The starting design was an antibody Fv that sat against a mostly helical surface of a bacterial target, the phage XkdN-like tail assembly chaperone protein (TAC). Nothing here was measured; every structure and outcome is a prediction.

Target: MSKTEIIGQATPEQIQEWKGKNGGVIFKITVTDKEEKKHVCYLRKPRRKDISAASVAARVDQLKFNETLMRQCWLGGDPEIRTDDDLFLAASGQVADIVEVAEAELEKL

Starting design: VH: QITLKESGPTLVKPTQTLTLTCTFSGFSLATDVVIPSWIRQPPGKALEWLASIRRSDEKDYNPSLKSRLTVTKDTSKNQVVLTMTNMDPVDTATYYCARGVLMLIHYWGQGTLVTVSS VL: DIQMTQSPSSLSTSVGDRVTITCRASQDIDNHLAWYQQKPGKAPKLLIYDADNLQSGVASRFSGSGSGTDFTFTISSLQPEDVATYFCQQMDTYPLTFGQGTKLEIK

A model of the two together, with the target as the first chain:
Amino acid sequence: MSKTEIIGQATPEQIQEWKGKNGGVIFKITVTDKEEKKHVCYLRKPRRKDISAASVAARVDQLKFNETLMRQCWLGGDPEIRTDDDLFLAASGQVADIVEVAEAELEKL
Amino acid sequence: QITLKESGPTLVKPTQTLTLTCTFSGFSLATDVVIPSWIRQPPGKALEWLASIRRSDEKDYNPSLKSRLTVTKDTSKNQVVLTMTNMDPVDTATYYCARGVLMLIHYWGQGTLVTVSS
Amino acid sequence: DIQMTQSPSSLSTSVGDRVTITCRASQDIDNHLAWYQQKPGKAPKLLIYDADNLQSGVASRFSGSGSGTDFTFTISSLQPEDVATYFCQQMDTYPLTFGQGTKLEIK
Repeated sequence: MSKTEIIGQATPEQIQEWKGKNGGVIFKITVTDKEEKKHVCYLRKPRRKDISAASVAARVDQLKFNETLMRQCWLGGDPEIRTDDDLFLAASGQVADIVEVAEAELEKL
Repeated sequence: QITLKESGPTLVKPTQTLTLTCTFSGFSLATDVVIPSWIRQPPGKALEWLASIRRSDEKDYNPSLKSRLTVTKDTSKNQVVLTMTNMDPVDTATYYCARGVLMLIHYWGQGTLVTVSS
Repeated sequence: DIQMTQSPSSLSTSVGDRVTITCRASQDIDNHLAWYQQKPGKAPKLLIYDADNLQSGVASRFSGSGSGTDFTFTISSLQPEDVATYFCQQMDTYPLTFGQGTKLEIK
């Protein structure tokens, strides 16, 4: 693992602390910028309420879905993934994948 | 900005197959987290959910109508298509396309009235 | 399937009055319930999601409460533009199911 090459990388101790507080599962988003540098952030598993709020926020502007979800579930990492337009858009597929995992678990409860 | 537009026939004869298309703009069926649904409302009656289709292409159908329903999507055209076979006068309704996430429906199209008669 | 039973089926009251509409689910749906407003000839409009969360841009006179099987929708002070049919939808389990609606009128 190229730990010093990755912006926003958490320590193993921090990752274990987050897992302990969040039911054993957290998600890592990795995006690569135009200079081939990697940026990472960490999200807890979305809850039903997080997904509902993001969906409602997206009623007018679909980009609000990802912004709201990442803010609600944010544990740590490089905050530029939320604020830099290119990094934010690059993360969108991974945000969608995380939501789909959560949706599958919440269905039919 | 975000729009949902139903299109298709407004008059269908009994036994015919209804095909309705919903065209979306302002977001992408290919990449955005959204679940399109079809819901109908017979005149003066309650809303009835018909089908939903996920980004992953997994589908859910109303079990009472499942043998008659097919929902598909075409991400290149940003469209979702509902097919309903063996139409009957009791299927006369306003048909809505809609979108949401996790069984919440937060945005509805204007609807299209489909009349089934001889 | 989860049956949603709504009451009353119609209600006529005065501007400024408090309006209360109830919805009962045939099984426990936690707080997974939405409320919609539908004006004649129009598509439904989401007012409340997850039982008590007000949709952005919806007037603060609208509110919801409840969990489990019993849910309440309230308009704190009825306005003329609130004439519509109101209905609930359970958002817990497929198939999605709706209450039959409450037609709200002004005396």

Numbering is sequential along each chain, and binder residues are marked VH or VL. CDR-H3 lay across target Arg48, Ile51, Ser55, Glu103 and Leu106, while CDR-H1 covered target Gln62, Phe65, Ala96 and Val99. VH Arg54 and Arg55 formed salt bridges with an acidic stretch of the target, and VL ran along the helix from target Arg48 to Arg59. Each trial was made on, and compared with, the best design so far, called the template.

Trial 1 changed VH phenylalanine 27 to serine, and the modelled variant looked like a worse binder than the template. This CDR-H1 ring had rested against target Gln62. The serine variant could not be placed reliably, so its contacts are unknown, although losing the ring's broad surface is a plausible cause.

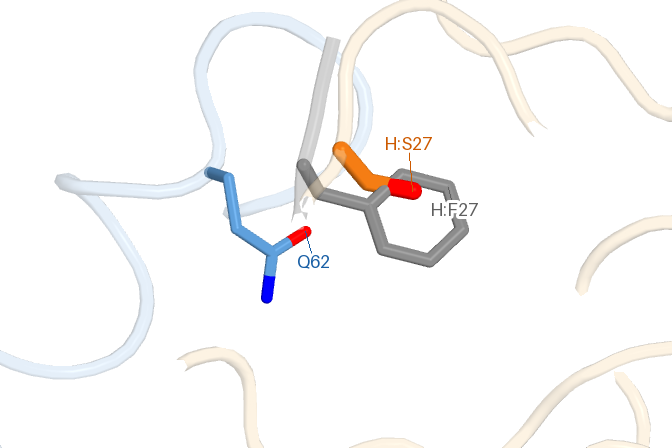
VH phenylalanine 27 to serine beside target Gln62, with the old side chain gray, the new one orange and the target's residues blue. In every panel, a dashed line is a polar contact in that particular model; only those that persist from model to model count as bonds in the text.

Trial 2 took VL glutamine 55 to leucine, and predicted affinity rose. In CDR-L2, glutamine had leaned on target Arg59, whereas leucine reached both Arg59 and Val56. The added nonpolar contact apparently outweighed the loss of a hydrogen bond from the VL Ser56 backbone to target Arg59. The leucine was carried forward.

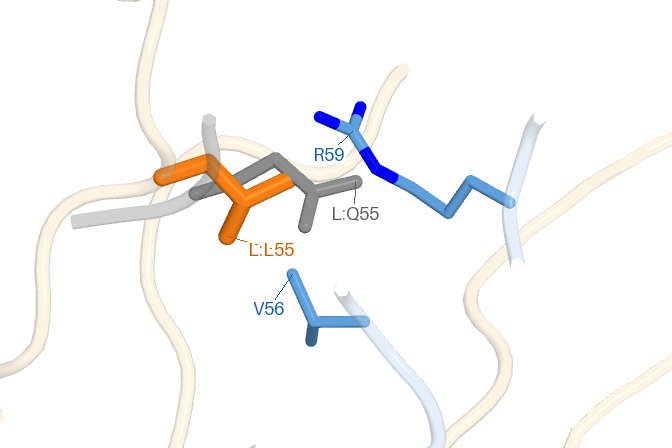
VL glutamine 55 to leucine, with target Val56 and Arg59.

In trial 3, VL aspartate 50 to asparagine did not appreciably alter predicted binding. Both side chains hydrogen-bonded to target Ser52 from CDR-L2, suggesting that this contact did not need a charge. The template kept aspartate.

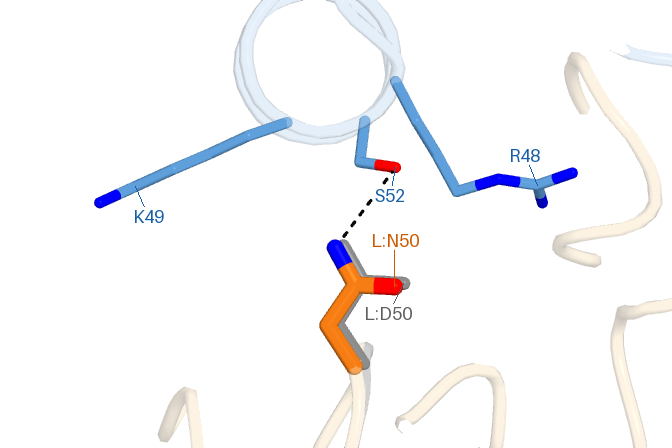
VL aspartate 50 to asparagine, with target Arg48, Lys49 and Ser52.

Trial 4, VH leucine 104 to aspartate, gave a loss in computed affinity. The CDR-H3 leucine had sat against target Ser52, but aspartate only grazed target Ser55. VL Leu55 also lost target Val56, though VL Tyr94 gained contact with target Glu107. A short, charged side chain was probably a poor replacement for nonpolar bulk here, and leucine stayed.

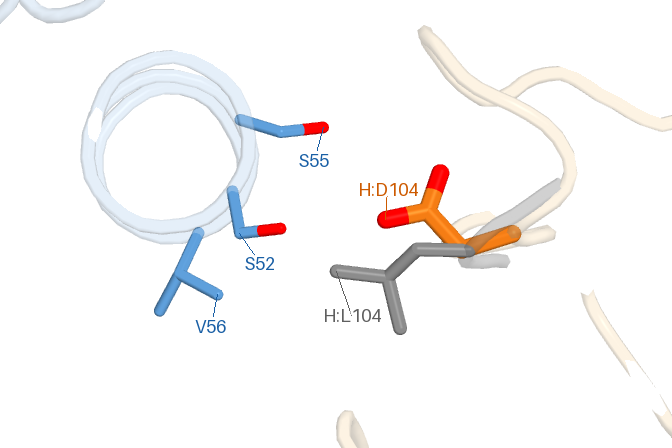
VH leucine 104 to aspartate, with target Ser52, Ser55 and Val56.

Trial 5 changed VH threonine 31 to tryptophan, and the modelled variant looked neither better nor worse than the template. Both residues merely brushed target Ala96 from CDR-H1, so the large ring found little to cover and was not kept.

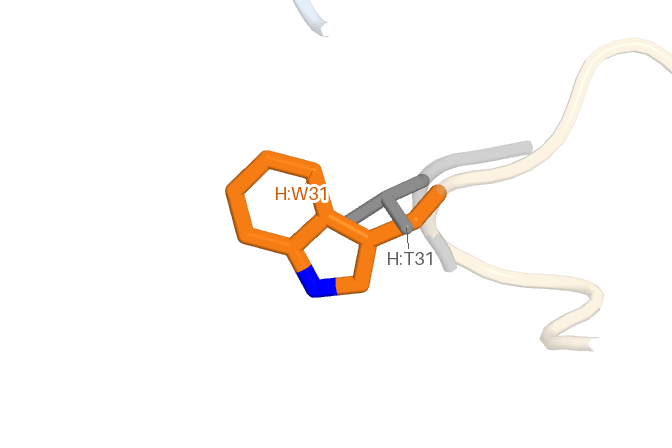
VH threonine 31 to tryptophan, with no target residue close enough to draw.

Trial 6 took VH valine 33 to methionine, and predicted affinity held steady. The longer CDR-H1 side chain retained target Phe65 and Val99 while exchanging Ala96 for Glu100. That seems to have been an even trade, and valine remained.

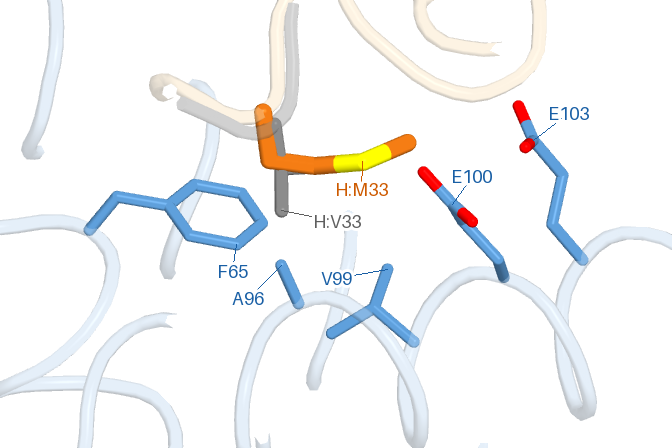
VH valine 33 to methionine, with target Phe65, Ala96, Val99, Glu100 and Glu103.

In trial 7, VH histidine 106 to threonine boosted predicted binding. The CDR-H3 histidine had touched target Ser55 and Arg59 and hydrogen-bonded to that serine's side chain and backbone. Threonine gave up those bonds, fitted against target Ser55, Val56 and Arg59, and bonded to the arginine through its own backbone. Elsewhere, VH Ile2 gained contact with target Arg59, and VL Asp50 lost its bond to target Ser52. The compact side chain may simply have fitted the helix better, and it entered the template.

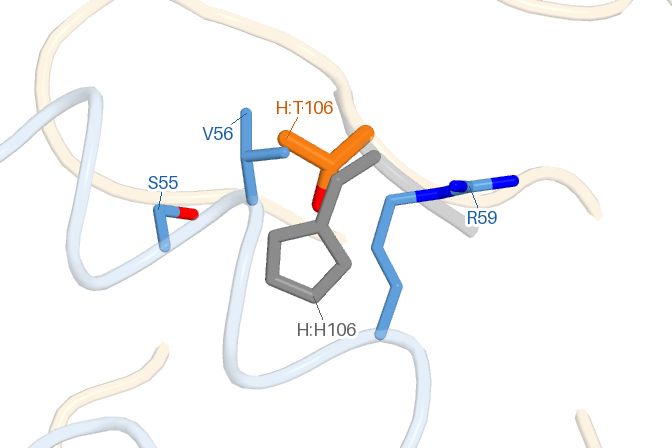
VH histidine 106 to threonine, with target Ser55, Val56 and Arg59.

Trial 8, VH valine 101 to phenylalanine, gave no real change in computed affinity. From CDR-H3, valine had contacted target Ile51, Ser55 and Phe65, whereas the ring met Ile51, Val99 and Glu103. VH Arg54 gained a salt bridge to target Glu103, and VL Asp50 recovered its bond to target Ser52. However, VH Ile2 and Arg55 lost their packing against target Arg59 and Glu100, respectively. These shifts presumably cancelled, and valine stayed.

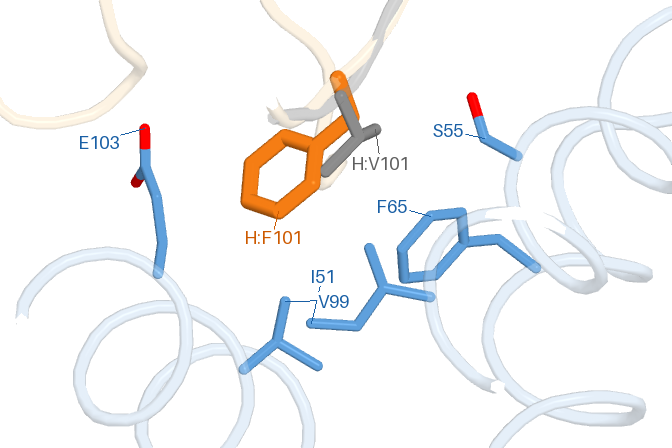
VH valine 101 to phenylalanine, with target Ile51, Ser55, Phe65, Val99 and Glu103.

Trial 9 changed VH isoleucine 35 to threonine, and the modelled variant looked like a better binder than the template. Either CDR-H1 residue made only glancing contact with target Glu103, and VH Ile2 lost its contact with target Arg59. The contacts do not explain the gain. Threonine was carried forward.

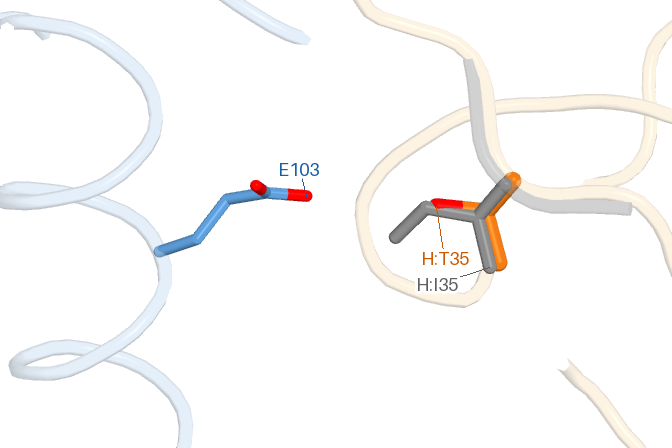
VH isoleucine 35 to threonine, with target Glu103.

Trial 10 took VL asparagine 31 to aspartate, and predicted affinity stayed level. This CDR-L1 position had no persistent target contact in either form, so the new charge apparently found no partner. The template was unchanged.

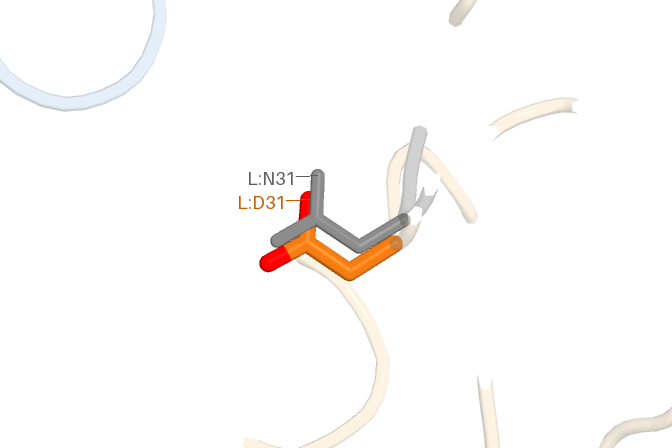
VL asparagine 31 to aspartate, with no target residue near enough to show.

In trial 11, VL histidine 32 to glutamate left predicted binding about the same. The CDR-L1 side chain still lay against target Arg48, with a salt bridge replacing the hydrogen bond, and the VL Asp92 backbone also bonded to that arginine. Meanwhile, VH Leu102 lost contact with it, and VH Asp60 came close to the like-charged target Glu107. Those costs may have offset the new bonds, and histidine was retained.

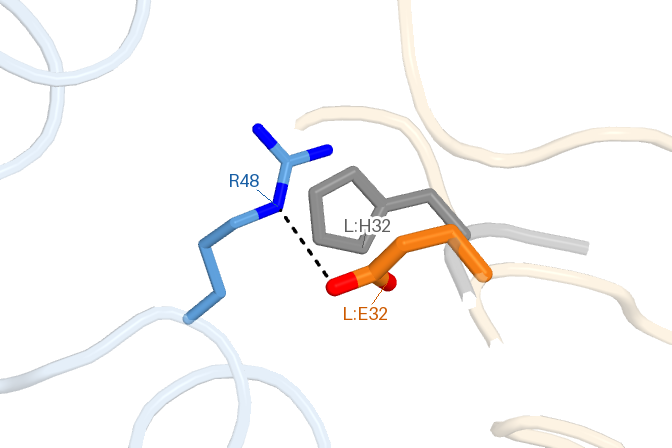
VL histidine 32 to glutamate, with target Arg48.

Trial 12, VH valine 33 to methionine on the updated template, again gave no change in computed affinity. Methionine made the same exchange of target Ala96 for Glu100, and this time VH Leu102 lost target Leu106. Extra length seemed to offer nothing in either background, so valine stayed.

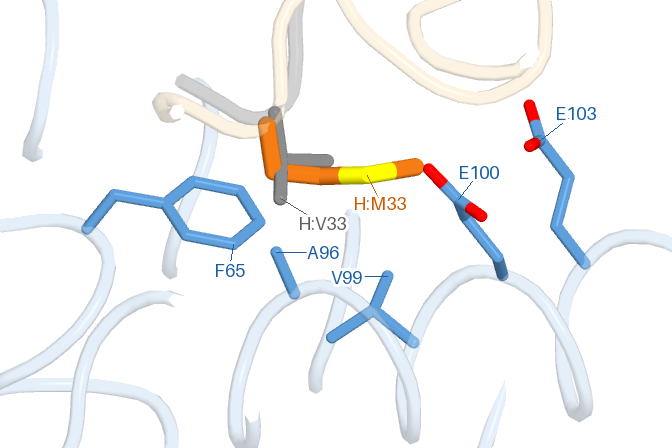
VH valine 33 to methionine, among target Phe65, Ala96, Val99, Glu100 and Glu103.

Trial 13 changed VL histidine 32 to serine, and the modelled variant looked about as good as the template. Serine kept the hydrogen bond to target Arg48 without the ring's packing. Together with the glutamate result, this suggests that a polar link to the arginine was enough. Histidine remained.

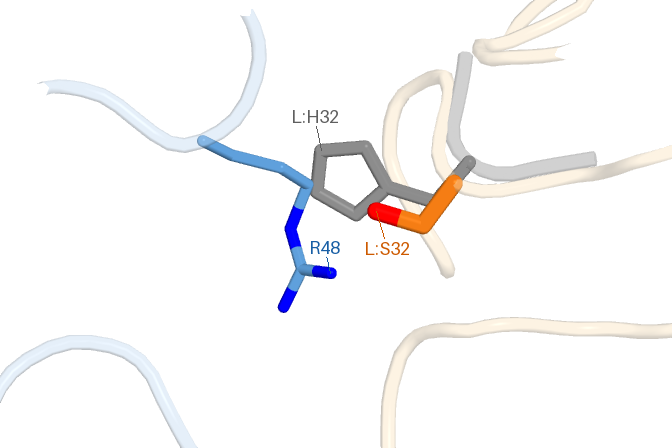
VL histidine 32 to serine, with target Arg48.

Trial 14 took VH leucine 102 to phenylalanine, and predicted affinity rose. This CDR-H3 residue let go of target Ile51 but kept Arg48, Glu103, Leu106 and Glu107. The VL Asp92 backbone gained a bond to target Arg48, although VH Asp60 drew near target Glu107. The flat ring probably made better use of the surface formed by the target's leucine and the nonpolar stems of its charged neighbours. Phenylalanine joined the template.

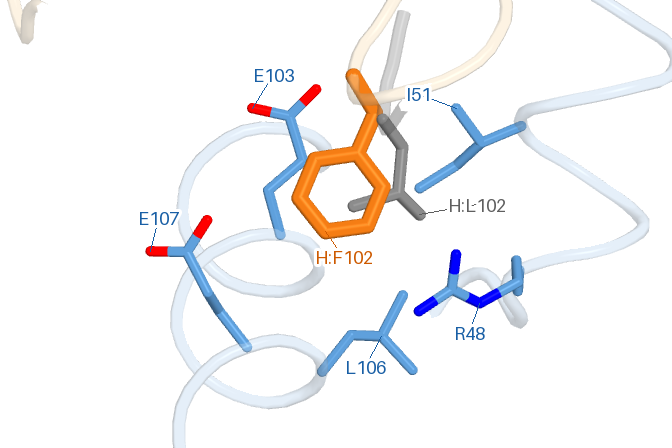
VH leucine 102 to phenylalanine, with target Arg48, Ile51, Glu103, Leu106 and Glu107.

In trial 15, VH phenylalanine 102 to glutamine reduced predicted binding. Of the ring's partners, only target Glu103 remained, and VL Asp50 lost its bond to target Ser52. A flexible polar amide apparently could not cover the same surface, so phenylalanine stayed.

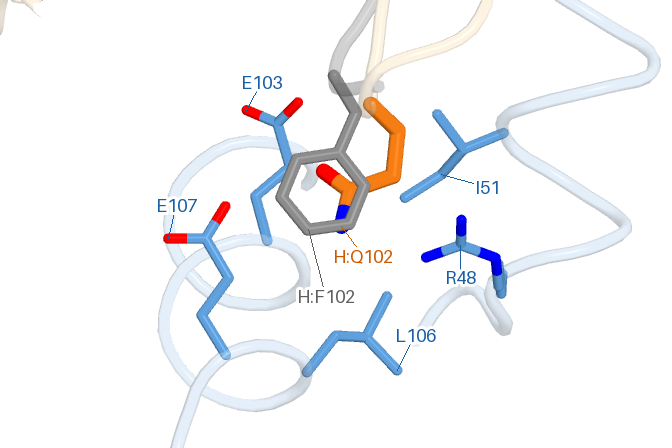
VH phenylalanine 102 to glutamine, with target Arg48, Ile51, Glu103, Leu106 and Glu107.

Trial 16, VH phenylalanine 102 to lysine, gave a large loss in computed affinity. Lysine lay against target Glu103 and Glu107 without forming a salt bridge to either, and it lost Arg48 and Leu106. VL Asp50 again lost its bond to target Ser52, while VH Arg55 regained packing against target Glu100. Placing an unpaired positive charge near target Arg48 may have compounded the loss of the ring. The substitution was not kept.

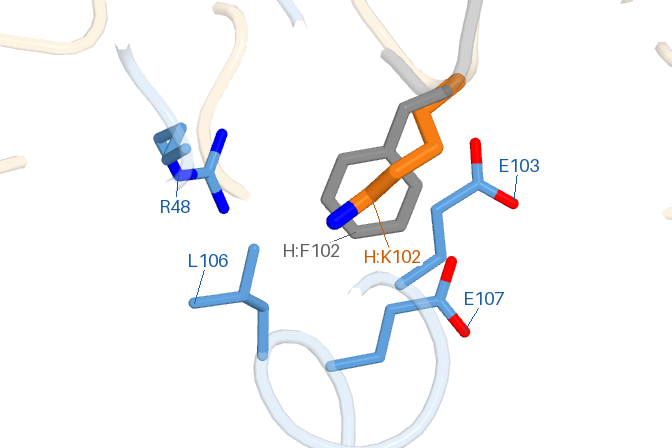
VH phenylalanine 102 to lysine, with target Arg48, Glu103, Leu106 and Glu107.

The best design overall came from trial 14 and combined VL Leu55 with VH Thr35, Phe102 and Thr106. It was predicted to bind far better than the start, with a confidently modelled interface.

Final design: VH: QITLKESGPTLVKPTQTLTLTCTFSGFSLATDVVTPSWIRQPPGKALEWLASIRRSDEKDYNPSLKSRLTVTKDTSKNQVVLTMTNMDPVDTATYYCARGVFMLITYWGQGTLVTVSS VL: DIQMTQSPSSLSTSVGDRVTITCRASQDIDNHLAWYQQKPGKAPKLLIYDADNLLSGVASRFSGSGSGTDFTFTISSLQPEDVATYFCQQMDTYPLTFGQGTKLEIK

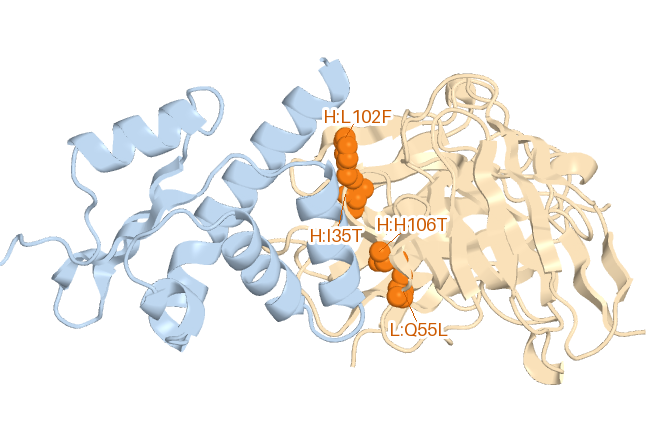
The whole final complex, with the target pale blue, the binder pale orange and the side chains that differ from the start as orange spheres.

For this target, the predictions favor close, largely nonpolar packing along its helices. They prefer an aromatic ring at VH 102 over target Arg48 and Leu106, leucine at VH 104 against target Ser52, and threonine at VH 106 with leucine at VL 55 around target Val56 and Arg59. They also favor keeping phenylalanine at VH 27 and, for unclear reasons, using threonine at VH 35. Valine suffices at VH 33 and 101.

Around that core, the best model retains salt bridges from VH Arg54 to target Glu107 and from VH Arg55 to target Asp97 and Glu100, although neither arginine was varied. VL 32 and 50 each accept alternative polar partners for target Arg48 and Ser52, respectively. Extra bulk at VH 31 or negative charge at VL 31 brings no predicted benefit. Above all, the predictions argue against replacing the hydrophobic residues at VH 27, 102 and 104 with polar or charged ones, even where a nearby opposite charge looks inviting.